The target is a putative addiction module antidote protein from Parachlamydiaceae, possibly a single domain of it. The binding site is mostly helical, with nonpolar side chains lying among charged ones. The binder is a 118-residue nanobody, numbered sequentially rather than by an antibody scheme.

Target sequence: MRKLQSYKEQLVERLKDSEYASAYLKACLDESFETNDIGVFQLAIRNVVEAHGGMTEISSKIDVNRESFYKSLSEKGNAKFFTLANAIKACGLEMDFHPIGV

Starting nanobody: EVQLVESGGGLVQAGGSLRLSCAASGSISDDRYQRWYRQAPGKQRELVASIDPDGDISYVDSVKGRFTISRDNAENTLYLQMNSLKPEDTAVYYCWDFDFTLGPVSYWGQGTQVTVSS

In silico complex, binder last:
């Protein structure tokens, strides 16, 4: 019998594509702004980290405790801005700013 | 495409209870962030309660100990049990559902009115 991938496993595979991961993070950040709650964005970063080496590798790259890093990217997490930004950079992505239309 | 339908709202006296339901239909994953929001007239919509994909739950302070969020993944239904209701709980209550995997995409229900009389 062939093994079926879970929805989460399918997402992690798609997130290995850096173009998809970039668009994914943007969409999740926009949702966090719409709902005035960072939780969606933090959990989105956790999914991208899983696709780009996993918690152990990424936490080592950014020199943070793995357990603390994982917890900071949860519903109840309160990740510092530099933690979020460094995690994104360690996944091969960077934050960029564009003027609001007119 | 997903549709969310709230039910269970109504008029209740202070101290009373209501149970809200939000039934989801369509193609949905098991990797969802689910919340209840509320909006009183002339006010901004505010978070009431949430369940993340890991099952971690949080509440806004004003409802802690009085409201209970839960979900039934077999029925694709989100619940909000509201006890010890106060007039300040009067609002339209919305369910919100975010699918990390089939999305990223969010869905909003139409809202259900909760009115708590003093």
């Amino acid at each position: 019998m062939r093994k079926l991938q879970s929805y989460k496993e399918q997402l992690v595979e798609r997130l290995k594509d850096s173009e998809y991961a970039s668009a994914y993070l943007k969409a999740c950040l926009d949702e966090s702004f719409e709902t005035n709650d960072i939780g969606v964005f933090q959990l989105a970063i956790r999914n991208v980290v899983e696709a780009h080496g996993g918690m152990t590798e990424i936490s080592s790259k950014i020199d943070v405790n793995r357990e603390s890093f994982y917890k900071s990217l949860s519903e109840k997490g309160n990740a510092k801005f530099f933690t979020l930004a460094n995690a994104i950079k360690a996944c091969g992505l960077e934050m960029d700013f564009h003027p609001i239309g007119v | 495409e997903v549709q969310l339908v709230e039910s269970g709202g109504g008029l209740v006296q202070a101290g009373g209870s209501l149970r809200l339901s939000c039934a989801a239909s369509g193609s949905i994953s098991d990797d969802r962030y689910q919340r209840w929001y509320r909006q009183a007239p002339g006010k901004q919509r505010e978070l009431v309660a949430s369940i993340d994909p890991d099952g971690d739950i949080s509440y806004v302070d004003s409802v802690k100990g009085r409201f209970t969020i839960s979900r039934d993944n077999a029925e694709n239904t989100l619940y909000l049990q509201m006890n010890s209701l106060k007039p300040e709980d009067t609002a339209v209550y919305y369910c919100w559902d975010f699918d990390f995997t089939l999305g990223p995409v969010s869905y909003w229900g139409q809202g259900t009115q909760v009115t708590v009389s003093s």

At the start, the nanobody's CDR3 covers a nonpolar patch including target L11, Y24, C28, V40 and L43, while CDR1 and CDR2 reach target Y7, D37, R46 and E75. Every structure and binding effect described here comes from a prediction model, and none is measured. Mutations are always in the nanobody, and each mutant is compared with the parent sequence, the best design up to that point.

## Mutant 1: D54M/F100D

D54 in CDR2 forms a salt bridge with target R46, and F100 in CDR3 rests on target V40 and L43. Predicted binding is far weaker, and the model cannot place the mutant reliably. Either the lost charge pair or a carboxylate on a nonpolar surface could be responsible.

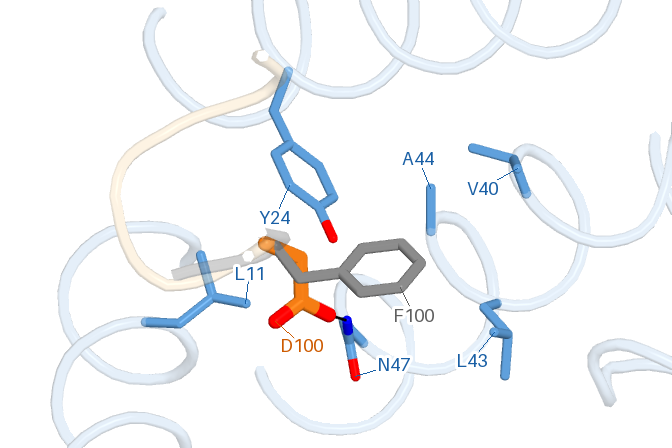
F100D near target V40, L43 and A44, with the old side chain gray, the new one orange and target residues blue. The close-ups each come from a single predicted structure, whose polar contacts are dashed; the text counts only contacts that most of the models share.

## Mutant 2: D30F/D54L

D30 in CDR1 lies against target Y7, and D54 pairs with target R46. Computed binding drops sharply, leaving no dependable pose. Leucine cannot balance arginine's charge, though D30F may share the blame.

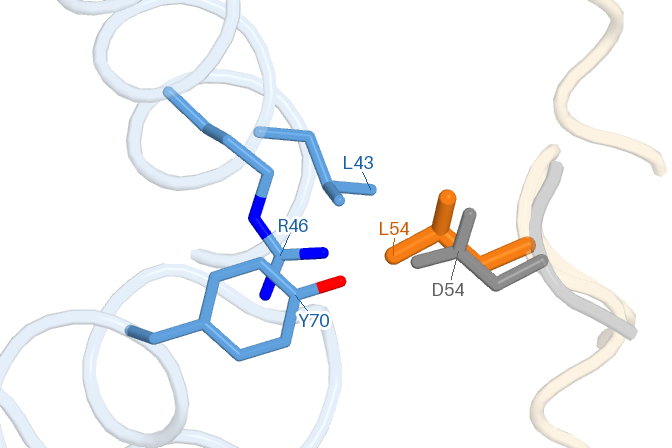
D54L beside target L43, R46 and Y70.

## Mutant 3: D30H/F98V

D30 contacts target Y7, while F98 in CDR3 spans target C28, E31 and V40. By the model, this mutant is much less likely to bind, and its placement is uncertain. Valine may be too short to fill the ring's space, but its effect is not separable from D30H.

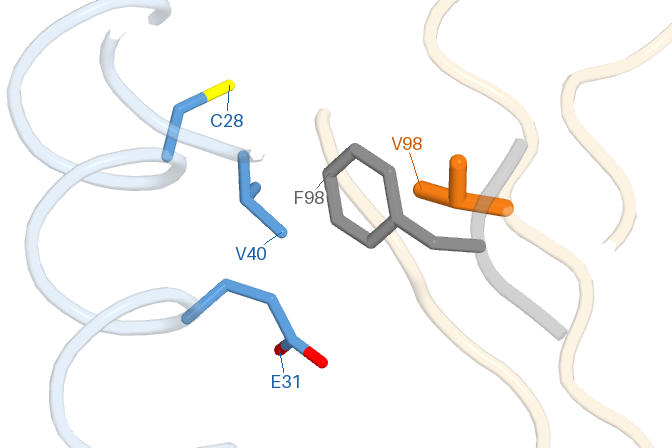
F98V among target C28, E31 and V40.

## Mutant 4: D31E/S50Y/L102V

Nanobody D31 grazes target K8 and L11, S50 hydrogen-bonds to target E75, and L102 just reaches target Y7. The combination is computed to be very unfavorable, with no trustworthy complex. Crowding of E75 by the bulky tyrosine is one possible cause.

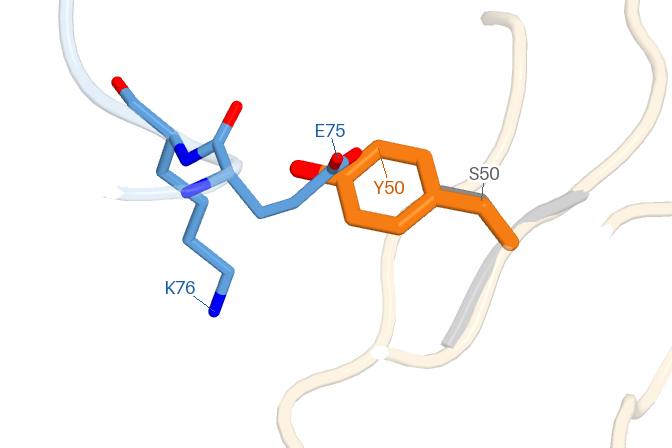
S50Y near target E75 and K76, with the mutant superposed on the parent's pose.

## Mutant 5: W96Y

W96 in CDR3 hydrogen-bonds to target E31 and leans on E31, T35 and V40. Predicted binding is weaker. Tyrosine keeps the hydrogen bond and the contacts with E31 and T35 but misses V40, and nanobody S58 loses its packing against target E75. The larger indole probably fills this site better.

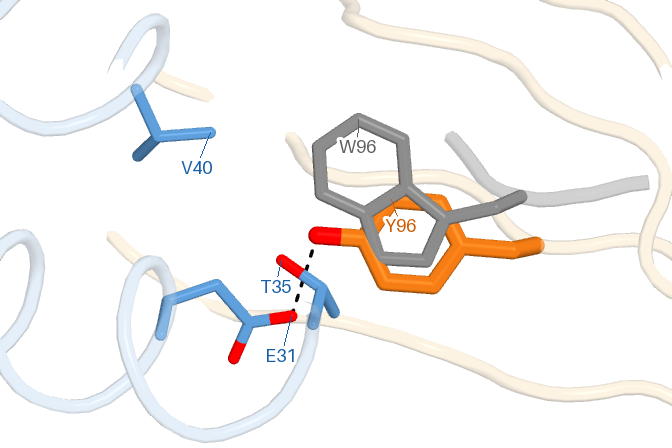
W96Y beside target E31, T35 and V40.

## Mutant 6: S106Y

S106 in CDR3 also hydrogen-bonds to target E31. This mutation alone sends computed binding far down, and no reliable pose emerges. Tyrosine carries its hydroxyl much farther from the backbone, so the position likely needs serine's compact geometry.

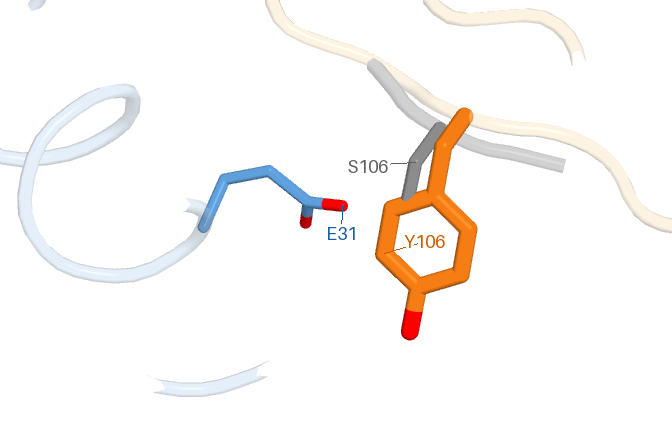
S106Y next to target E31.

## Mutant 7: I28F/S29N/T101V

In CDR1, I28 brushes target Y7 and S29 rests against it. T101 in CDR3 contacts target Y7 and L11, and its backbone hydrogen-bonds to target R14. The set is computed to be favorable and becomes the parent sequence.

The new residues keep the same contacts, while nanobody R35 loses packing against target D37 but retains their salt bridge. Valine replaces threonine's hydroxyl with a methyl, which may suit Y7 and L11, although no single mutation can be credited.

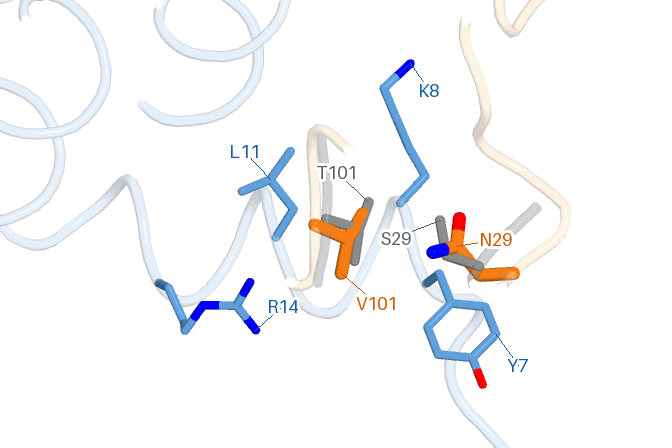
T101V and S29N near target Y7, K8, L11 and R14.

## Mutant 8: R35Y/S106Y

Nanobody R35 pairs with target D37, and S106 bonds to target E31. Predicted binding is much weaker, without a credible pose. S106Y was already very costly alone, so this says little about R35.

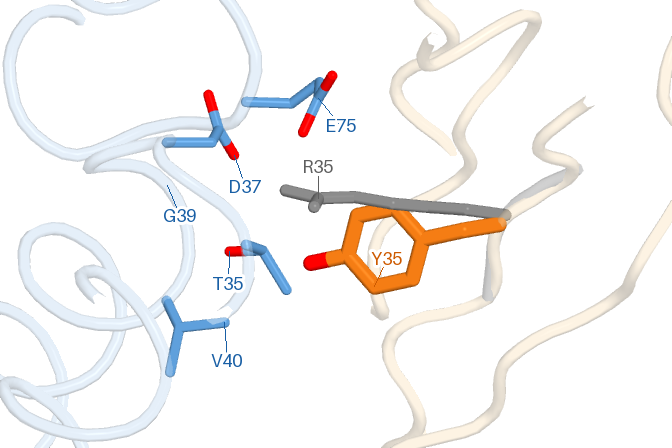
R35Y near target D37, V40 and E75, with the mutant superposed on the parent's pose.

## Mutant 9: D31H/G103T

Nanobody D31 makes slight contact with target Y7 and K8, as G103 does with target Y20. Computed binding falls steeply. H31 settles against K8, but T103 has no lasting contact and neighboring P104 leaves target C28. CDR3 may need glycine's backbone freedom here.

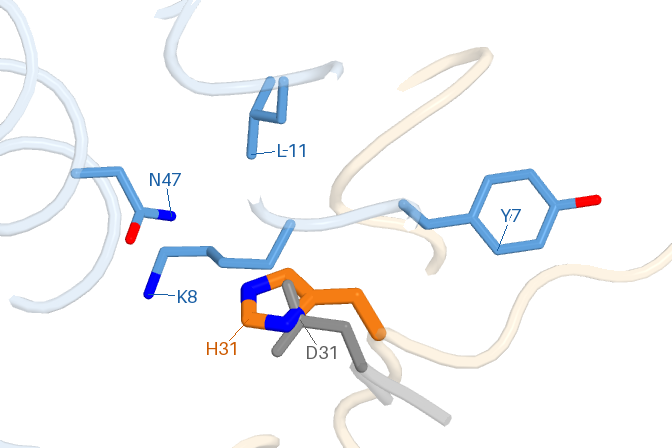
D31H near target Y7, K8, L11 and N47.

## Mutant 10: F100D/S106N

F100 now covers target C28, V40, L43 and A44, and S106 bonds to target E31. The model finds the mutant far less likely to bind and settles on no firm pose. Aspartate again looks ill suited to the nonpolar patch, and asparagine may be too long at 106.

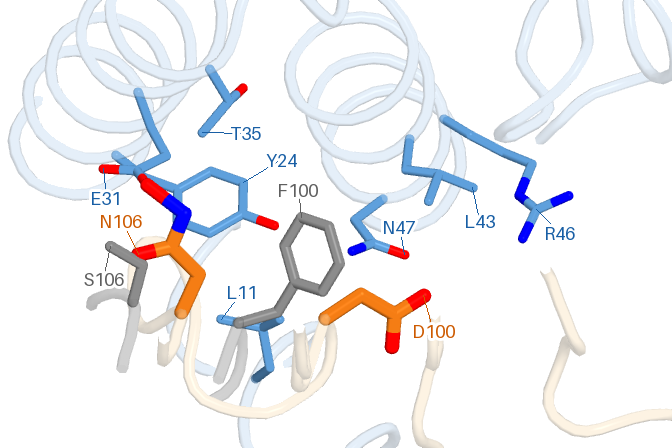
F100D and S106N with target Y24, E31, T35 and L43.

## Mutant 11: D54E/P104R/S106T

D54 engages target R46 and Y70, P104 in CDR3 sits on target Y24 and C28, and S106 bonds to target E31. These changes are computed to be strongly unfavorable, and the complex is poorly defined. P104R is the most drastic, putting a long charged chain where a compact ring fits, but the conservative mutations may also matter.

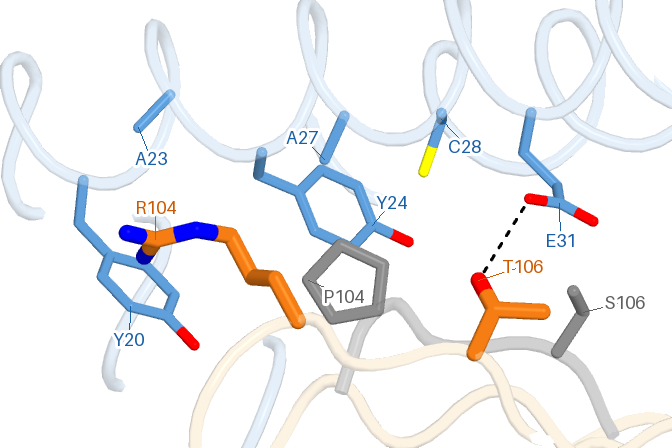
P104R and S106T near target Y24, A27, C28 and E31.

## Mutant 12: D31F/V101S/P104A

Nanobody D31 skims target Y7 and K8, V101 contacts target Y7, L11 and R14, and P104 meets target Y24 and C28. Predicted binding weakens greatly.

F31 gains packing against Y7, K8 and L11, but S101 keeps only Y7 and A104 only Y24. Nanobody F100 also loses target C28 and V40. The smaller side chains seem to loosen CDR3 more than the new ring can offset.

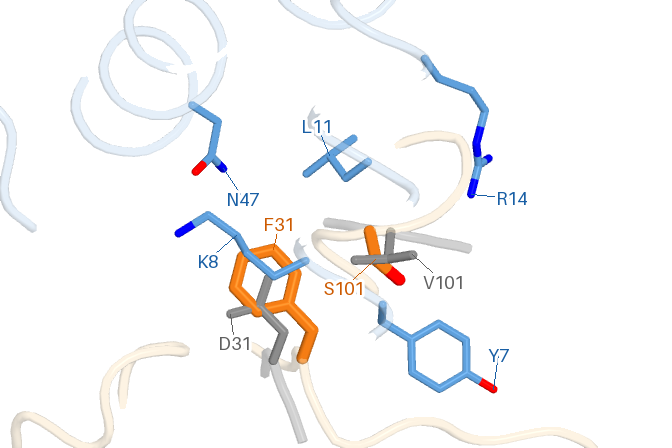
V101S and D31F near target Y7, K8, L11 and R14.

## Mutant 13: N29S/Y33V

N29, which reverts here to serine, touches target Y7. Y33 in CDR1 lies against target V40, L43 and E75, hydrogen-bonding to E75. Computed binding goes up, and both mutations enter the parent sequence.

S29 still meets Y7, while V33 only grazes L43 and E75. Nanobody D31 gains a salt bridge with target K8 and a hydrogen bond to N47, and the F100 backbone bonds to target Y24. Removing the large ring may let the loops settle differently, though Y33V is not tested alone.

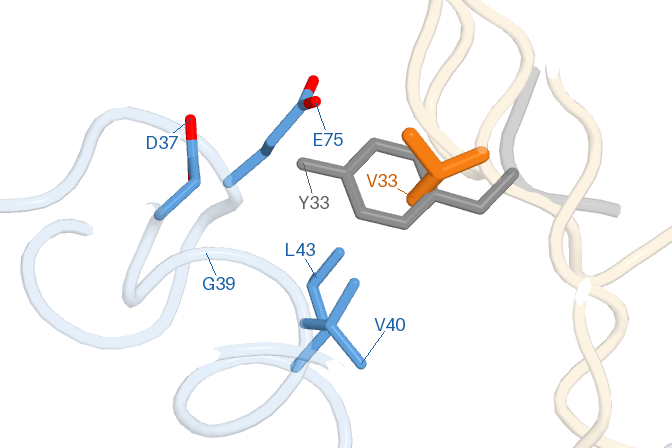
Y33V near target V40, L43 and E75.

## Mutant 14: Q34M/S58D/F100P

Nanobody Q34 has no persistent target contact, and S58 in CDR2 rests on target K76. F100 covers target V40, L43 and A44, with a backbone bond to Y24. This mutant is far less likely to bind, by the model.

The pose moves: P100 now meets target Y7 and Y20, and neither M34 nor D58 holds a contact. Nanobody D31, D52 and P53 lose their links to target N47, E75 and L43, respectively. Losing the aromatic anchor plausibly drives the shift.

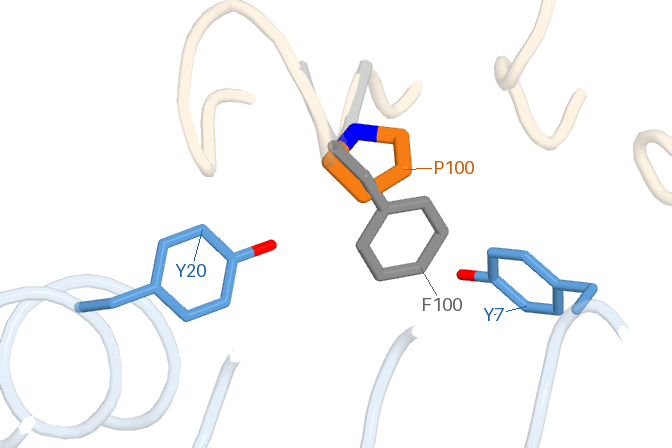
F100P near target Y7 and Y20, with the parent superposed on the mutant's pose.

## Mutant 15: D30G/S50G

D30 has no regular target partner in this parent, while S50 hydrogen-bonds to target E75. Predicted binding is far weaker. G30 brushes target Y7, G50 loses E75, and nanobody D54 loses its hydrogen bond to target Y70. The missing hydroxyl is a likely cause, and the glycines may also make the loops too flexible.

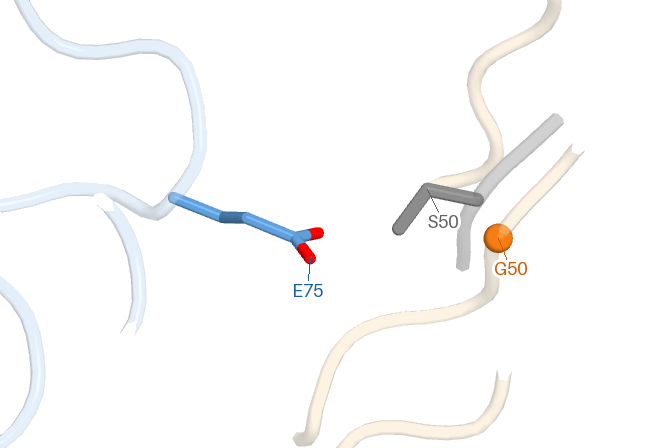
S50G beside target E75.

## Mutant 16: D31Q

Nanobody D31 has a salt bridge with target K8 and a hydrogen bond to target N47. The mutation is computed to be favorable and is carried forward.

Q31 simply lies along K8, without either bond. The F100 backbone bond to target Y24 and the packing of L102 against target Y7 also disappear. The gain belongs to this mutation, but the contacts do not explain it.

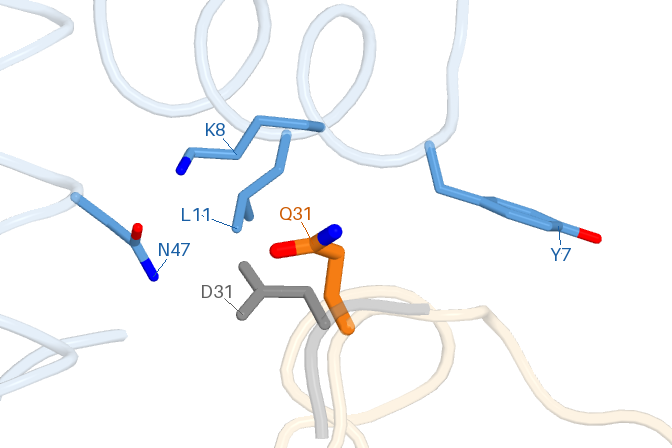
D31Q near target Y7, K8, L11 and N47.

## Mutant 17: D52V/G103R/S106I

D52 in CDR2 sits against target E75 despite their like charges, G103 skirts target Y20, and S106 contacts and hydrogen-bonds to target E31. Computed binding goes down sharply.

V52 meets target L43 and E75, R103 finds no stable partner, and I106 touches E31 but bonds to it only through the backbone. Q31 and F100 gain target Y7 and Y24, respectively, yet P104 loses Y24, A27 and C28. Distortion of CDR3 probably outweighs any relief of charge repulsion.

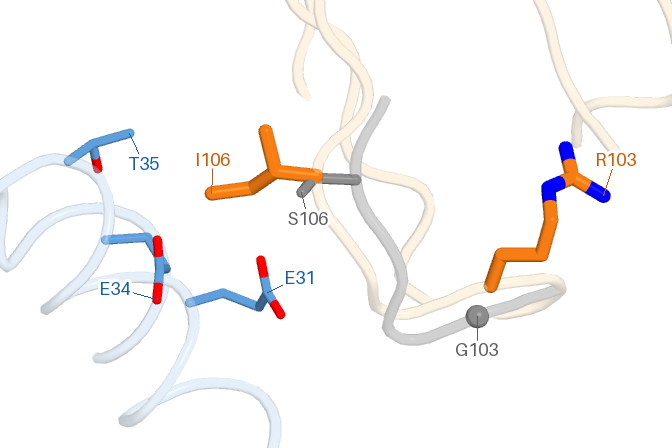
S106I and G103R with target E31, E34 and T35.

## Mutant 18: S58R/P104E

S58 touches target K76, and P104 nestles against target Y24, A27 and C28. The model rates the mutant less likely to bind.

R58 forms salt bridges with target D37 and E75. E104 hydrogen-bonds to target Y20 and keeps Y24, but gives up A27 and C28. The new polar contacts apparently fail to replace proline's nonpolar fit.

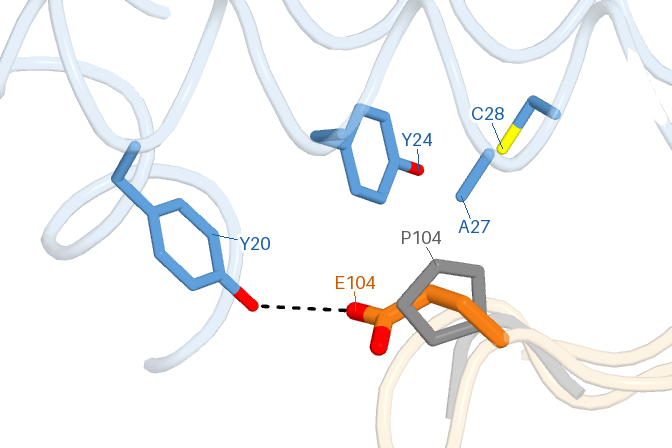
P104E among target Y20, Y24, A27 and C28.

## Mutant 19: V33N/S58D

V33 lightly touches target L43 and E75, and S58 leans on target K76. Predicted binding is much weaker. N33 hydrogen-bonds to E75 and D58 stays against K76, while F100 regains its backbone bond to target Y24 but loses A44. Placing another acid near E75, or a polar group near L43, may be the cost.

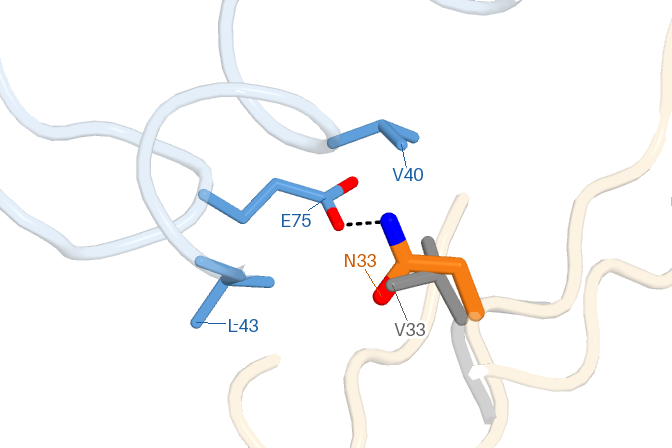
V33N near target V40, L43 and E75.

The best design overall is mutant 16, carrying I28F/D31Q/Y33V/T101V relative to the start. Its predicted binding is far stronger than the starting nanobody's, and its interface is modelled with confidence.

Final nanobody: EVQLVESGGGLVQAGGSLRLSCAASGSFSDQRVQRWYRQAPGKQRELVASIDPDGDISYVDSVKGRFTISRDNAENTLYLQMNSLKPEDTAVYYCWDFDFVLGPVSYWGQGTQVTVSS

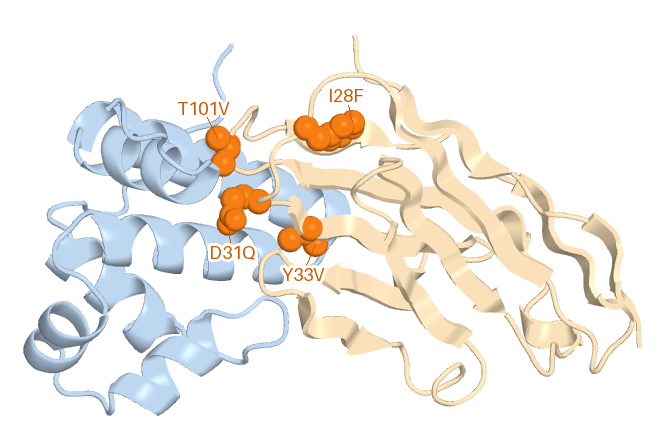
The final complex, with the target pale blue, the nanobody pale orange and side chains that differ from the start as orange spheres.

The predictions favor a CDR3 that fits the target's nonpolar patch closely: aromatic F98 and F100 over target C28, V40, L43 and A44, valine at 101 against Y7 and L11, and proline at 104 against Y24, A27 and C28. Target E31 is best served by tryptophan at 96 and serine at 106. Around this core, the preferred design keeps R35 paired with target D37 and E75, S50 bonded to E75, and D54 paired with R46, with neutral glutamine at 31 and a small valine at 33.

The model disfavors mutants that put charge at 100 or 104, shrink the CDR3 anchors, enlarge 103 or 106, or place an acid at 58. Only W96Y, S106Y and D31Q are tested singly, so the other preferences are inferred from combinations. Extra hydrogen bonds and salt bridges are no reliable route to stronger predicted binding, especially when CDR3 packing is lost in exchange.